User: A lone aspartate sits in a loop beside a patch of helical leucines on shikimate kinase from Helicobacter anatolicus. How does this 78-residue minibinder meet that site?

Target: MCNNLVLIGFMGSGKSTIGKKLSTLLDYKFIDSDCFIEKKEGRKISEIFQTNGEKYFRNLEKEFIQSHRQNSYSVIATGGGMPIYNDITQMGYIIYLKADFNIIQKRIEDSHTRPLFADLNKAYALFLQRQKIYEKTCNLIINANNPLQKILQDIMLQIKTNQNNKS

Starting binder: MSEIMSEEELKKLVEESDDPEKALEILGDNYLEARKKGDEERAERVSKLLNKVMRENLELVEKGFDIMDRVEEELKKQ

Co-folded model of the target and the binder:
């Protein structure tokens, strides 16, 4: 098993916030794939979409995945689309931060760091589609409806339990 | 009152303490001191001991992060 922990989940599920804290707790490196791509490109993802289109961005995600497979003792927070358009299994042990749609909405509203969903019906439909893929892709599902500290405790306990309970 | 300790003394505290909550507070004080002095190597090593206490005492994870947040807030008062 790769030493990387890979966080997946819908936007607003807490991947970056939880990932940063988890990496601190483990003495692991923290990598946010969207931030990495933005730094490498020197521009925001929104600018990449507007100028070069979605297909170009998905190629940047593919390049990210290729460069971040193998043991690097990192926590990687992925963009919400990365597991949808790519095979990410080579990047490490995949943890799905599963939260209810209404909890995600509240977190986005409370954070003030992202715009609210422009079309709630489309967002919910996308959420349902992506949830199925996240569940199939992951090695571990974590209840991300809980407070941050509980989520971190659950991840740590489950990682230890899975290591000890291999048949 | 701050108990500033050598790294060897801090390691011994972590290994031998029967009060991990108090160990976290002492580590927090030593982490802040290292940061204020700009001793980044000491600060990193002390933070790793603090993280180790949290990993070994999962019920204290919230307290451990609260201590780190207090350290960052104190440093901003500069």

Expert: The aspartate is the target's D27, next to a helix bearing K21, T24 and L25. Another target helix supplies Q149, L152, Q153, M156 and L157. The binder faces them with helix 3, helix 4 and the connecting loop. Every structure and outcome here is computed, not measured.

User: What does D66→Q do in the binder's helix 4?

Expert: D66 has no lasting contact with the target. The mutant ranks about level with the starting design, which remains the incumbent. Glutamine makes no lasting contact either, so this charge probably matters little.

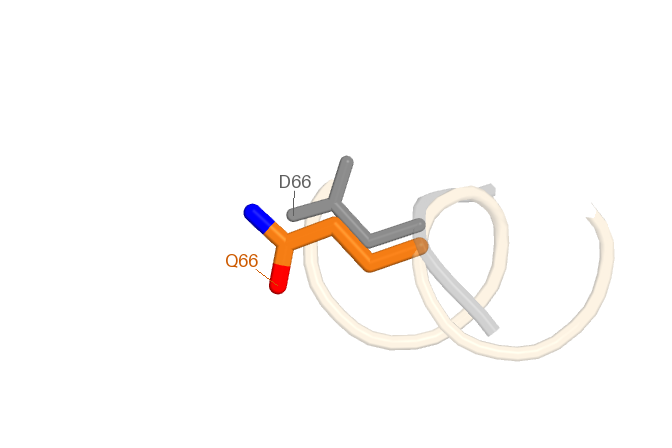
D66→Q, with no target residue near enough to draw; close-ups show old side chains in gray, new ones in orange and target residues in blue. Here and below, any dashes link polar atoms that lie close in one sampled model; the text counts only contacts that most of the models share.

User: And K48→E/R55→E/E62→P/M68→Q?

Expert: In helix 3, K48 grazes target D27, while R55 forms a salt bridge with it, hydrogen-bonds to the target's L25 backbone and lies against L25 and M156. In helix 4, E62 meets target Q149 and M68 meets T24. The mutant ranks far lower and cannot be placed reliably. Two new acids could repel D27, and proline could disturb helix 4, but their effects are inseparable.

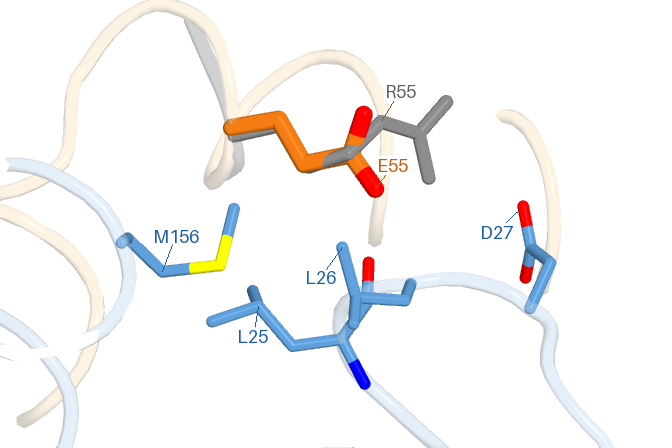
R55→E laid onto the earlier design's pose, with target L25, L26, D27 and M156.

User: What about K22→E?

Expert: Binder K22, in helix 2, has no regular partner on the target. The modelled interaction is essentially unchanged, and the incumbent stays. Glutamate finds no partner either, which may explain why reversing the charge is tolerated.

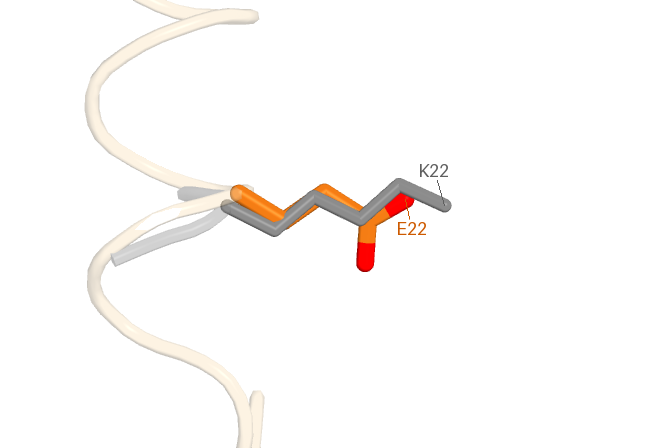
K22→E, with no target residue within drawing range.

User: How does R55→L/E59→Y/V61→A/D69→G fare?

Expert: R55 links the target's L25, D27 and M156, and loop residue E59 brushes target Q153. In helix 4, V61 rests on target L25 and D69 makes no persistent contact. Together the changes are expected to hurt badly, and no dependable pose emerges. Leucine cannot form a salt bridge, alanine covers less surface and glycine can loosen a helix; any could contribute.

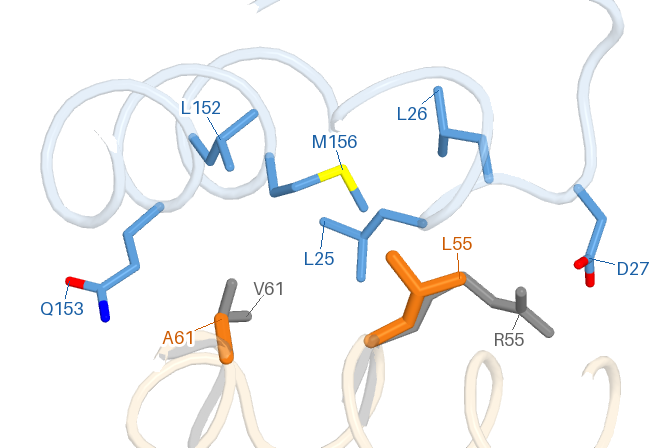
R55→L and V61→A overlaid on the earlier design's pose, with target L25, L26, D27, L152, Q153 and M156.

User: What happens with K48→R/E62→D?

Expert: K48 only skims target D27, and E62 sits against target Q149. The modelled interaction gets stronger, making this the incumbent. R48 now rests against D27, and the shorter D62 keeps the Q149 contact. Arginine's broad, charged tip may suit the aspartate, although neither change is tested alone.

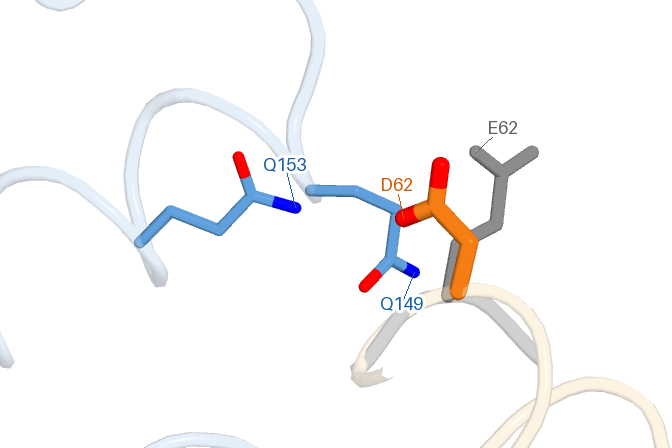
E62→D beside target Q149 and Q153.

User: And R48→Q/L58→M/D62→F/F65→Y?

Expert: R48 meets target D27, and D62 meets Q149. Loop residue L58 covers target M156 and L157, its backbone hydrogen-bonding to Q153. F65, in helix 4, spans target K21, T24 and L25. This mutant ranks much lower, with its placement uncertain, and is dropped. Lost charge near D27 or added bulk along helix 4 might be responsible.

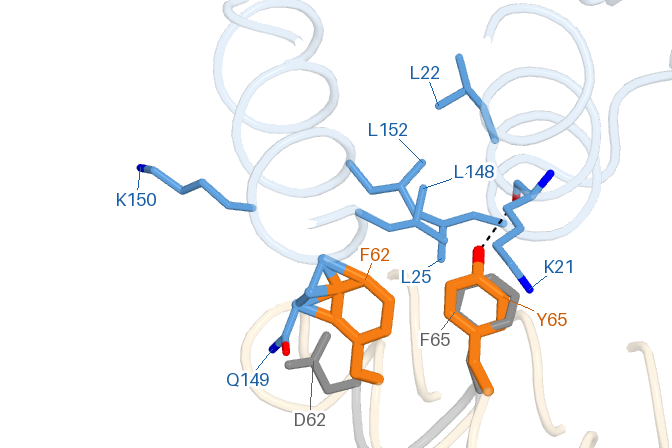
F65→Y and D62→F with target K21, L22, L25, L148, Q149, K150 and L152.

User: What does N51→R/L58→K do?

Expert: N51, in helix 3, lies against target T24 and hydrogen-bonds to both its backbone and D27. L58 meets the target's Q153, M156 and L157. The modelled interaction gets much weaker. R51 keeps T24 and reaches L25 but loses the D27 bond; K58 keeps M156 and L157 but loses the Q153 bond. Binder V61 gains target L152, Q153 and M156, while R48 leaves D27, R55 leaves M156 and F65 leaves T24. The interface seems to shift, perhaps because lysine suits the greasy patch poorly or arginine is too long.

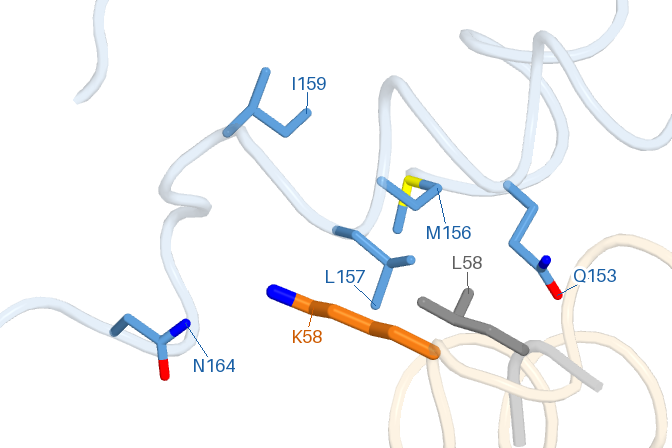
L58→K among target Q153, M156, L157, I159 and N164.

User: What about R55→T alone?

Expert: R55 pairs with target D27, bonds to the L25 backbone and leans on L25 and M156. Replacing it is expected to hurt greatly, and the binder's position becomes unreliable. Short, uncharged threonine presumably cannot stand in for a side chain offering reach, hydrogen bonds and positive charge together.

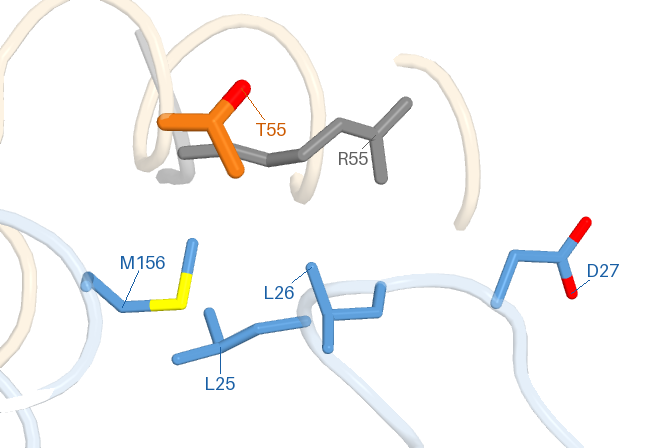
R55→T with target L25, L26, D27 and M156.

User: And V61→I?

Expert: V61 touches target L25. The mutant ranks higher and becomes the incumbent. Isoleucine keeps L25 and also reaches target L152, so its extra methyl group probably fills a hydrophobic space between the two target helices.

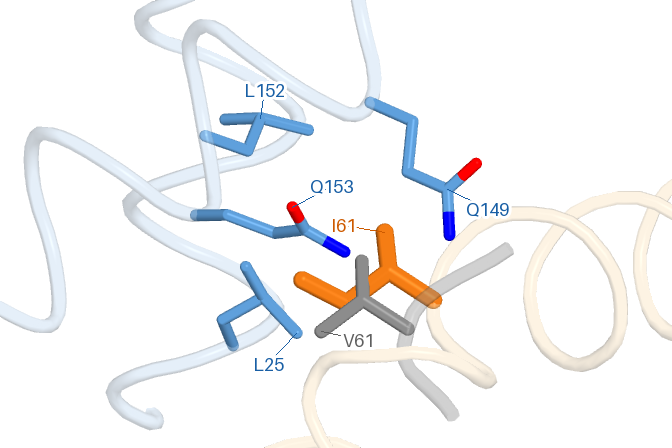
V61→I with target L25, Q149, L152 and Q153.

User: How does M54→S fare?

Expert: M54, in helix 3, also lies against target L25. The modelled interaction gets far weaker, so methionine stays. Serine hardly reaches L25, while binder R55 loses its packing against L25 and M68 loses target T24. Methionine's nonpolar bulk probably both covers the leucine and helps seat other binder side chains.

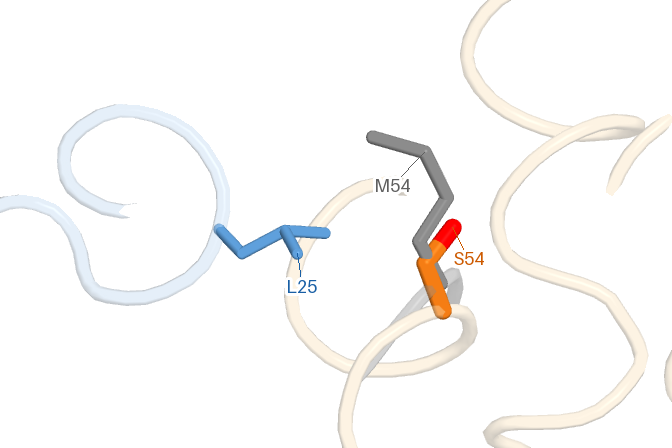
M54→S next to target L25.

User: What of R55→G/E59→D/D62→E/F65→L?

Expert: R55 engages target L25, D27 and M156. E59's backbone now hydrogen-bonds to target Q149, which D62 also touches, and F65 covers target K21, T24 and L25. The mutant ranks far below the incumbent and yields no trustworthy pose. Losing the arginine could be enough, given the threonine result, so the other changes cannot be judged.

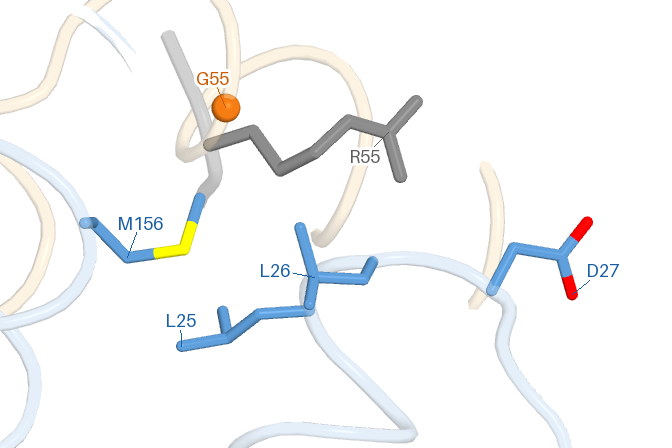
R55→G with target L25, L26, D27 and M156.

User: And S17→G/L50→H/E59→N/M68→L?

Expert: S17, in a loop, and L50, in helix 3, lack stable target contacts. E59 bonds through its backbone to target Q149, and M68 rests on target T24. The combination is expected to help, and all four changes carry forward. G17 and H50 still lack such contacts, N59 keeps the bond, and L68 only grazes T24. Binder L58 now also lies against target Q153. The loop may sit better, but these contacts do not clearly explain the gain or credit any one change.

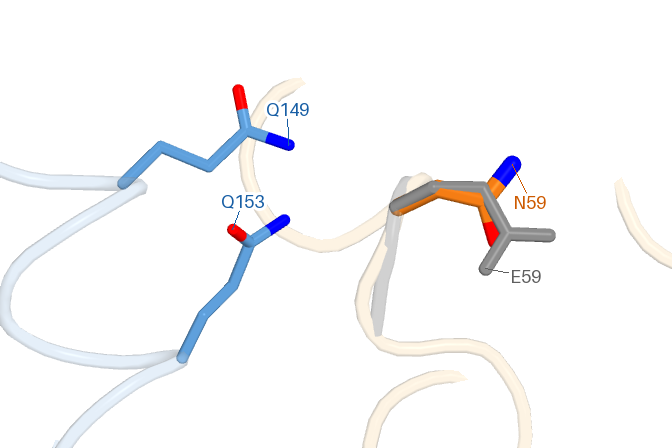
E59→N beside target Q149 and Q153.

User: What comes of R48→K/L58→P/D62→P/L68→M?

Expert: In this incumbent, R48 just brushes target D27 and L68 brushes T24. L58 meets target Q153, M156 and L157, and D62 meets Q149. The modelled interaction gets much weaker, so the incumbent stands. K48 still grazes D27, and M68 has no lasting contact. P58 adds target K160, P62 adds Q153, binder R55 gains L26 and I61 gains Q153. However, N51 and R55 both lose their bonds to D27, and N59's backbone bond moves from Q149 to Q153. The prolines may reshape the backbone, pulling the binder out of register.

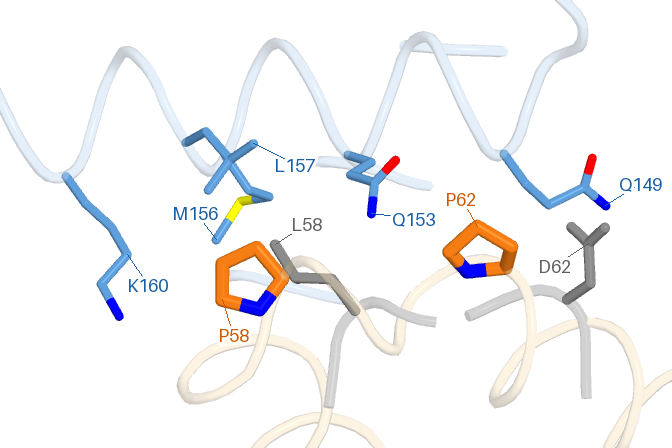
L58→P and D62→P with target Q149, Q153, M156, L157 and K160.

User: And R48→K/N51→I/R55→M/F65→H?

Expert: R48 skims target D27, while N51 and R55 bond to it and to the target backbone at T24 and L25, respectively. F65 spans target K21, T24 and L25. This set is expected to hurt severely, and no credible placement results. Isoleucine and methionine cannot supply those polar bonds, and histidine is less hydrophobic than phenylalanine, though the blame cannot be divided.

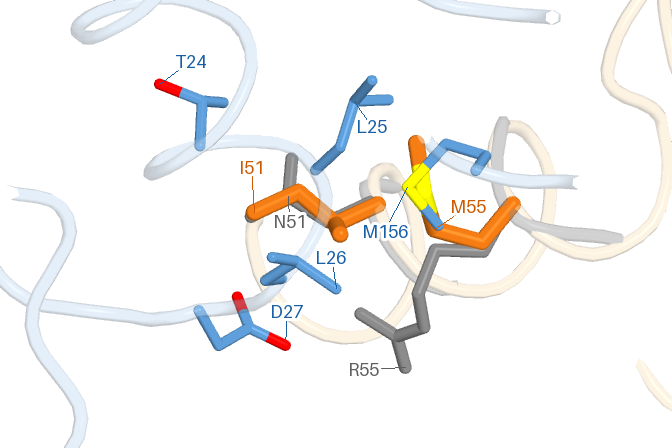
R55→M and N51→I superimposed on the earlier design's pose, with target T24, L25, L26, D27 and M156.

User: What does R55→M do by itself?

Expert: R55 combines polar bonds to target D27 and the L25 backbone with nonpolar contact to L25 and M156. The mutant ranks far lower, again without a reliable pose. Methionine is long and flexible, yet fares badly like threonine, which suggests that arginine's charged, hydrogen-bonding tip is the important feature.

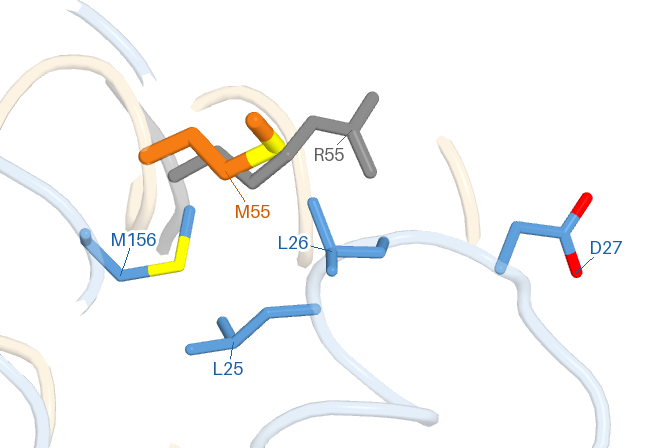
R55→M with target L25, L26, D27 and M156.

User: And D62→N?

Expert: D62 rests against target Q149. The ranking hardly moves, and aspartate is kept. Asparagine holds that contact and adds a hydrogen bond to Q149, while binder L58 loses its packing against target Q153. These may offset each other, and negative charge seems unnecessary here.

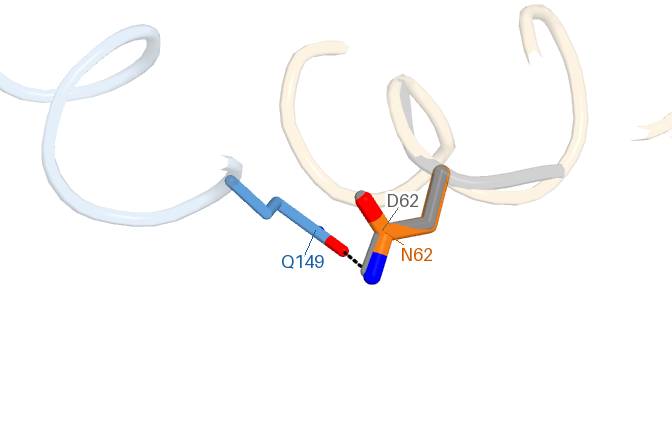
D62→N beside target Q149.

User: Which design comes out best overall?

Expert: The one carrying S17→G/K48→R/L50→H/E59→N/V61→I/E62→D/M68→L. It ranks far higher than the start, and its interface is predicted with confidence.

Final binder: MSEIMSEEELKKLVEEGDDPEKALEILGDNYLEARKKGDEERAERVSRLHNKVMRENLNLIDKGFDILDRVEEELKKQ

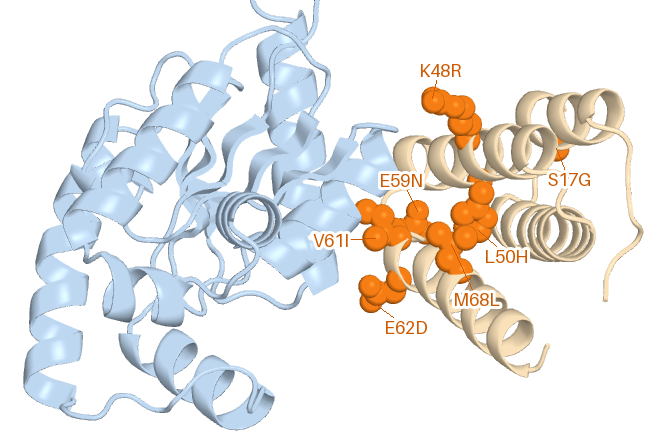
The whole final complex, with the target in pale blue, the binder in pale orange and side chains that differ from the start as orange spheres.

User: So what does this target want from a binder?

Expert: The predictions favor hydrophobic cover for target L25, with polar bonds alongside. Single changes give the clearest evidence: arginine at binder position 55 for target D27 and the L25 backbone, a sizeable nonpolar residue such as methionine at 54, and isoleucine over valine at 61 to span target L25 and L152.

The favored design also keeps N51 bonded to target T24 and D27, L58 against M156 and L157, and F65 across K21, T24 and L25, though these are only changed in combinations. The backbones of binder residues 58 and 59 bond to target Q153 and Q149, and position 62 accepts aspartate or asparagine.

The predictions argue against replacing R55 or putting a small polar residue at 54. Less certainly, they disfavor lysine at 58, prolines at 58 and 62, and acids facing target D27. Extra contacts do not appear to compensate when the bonds to that aspartate are lost.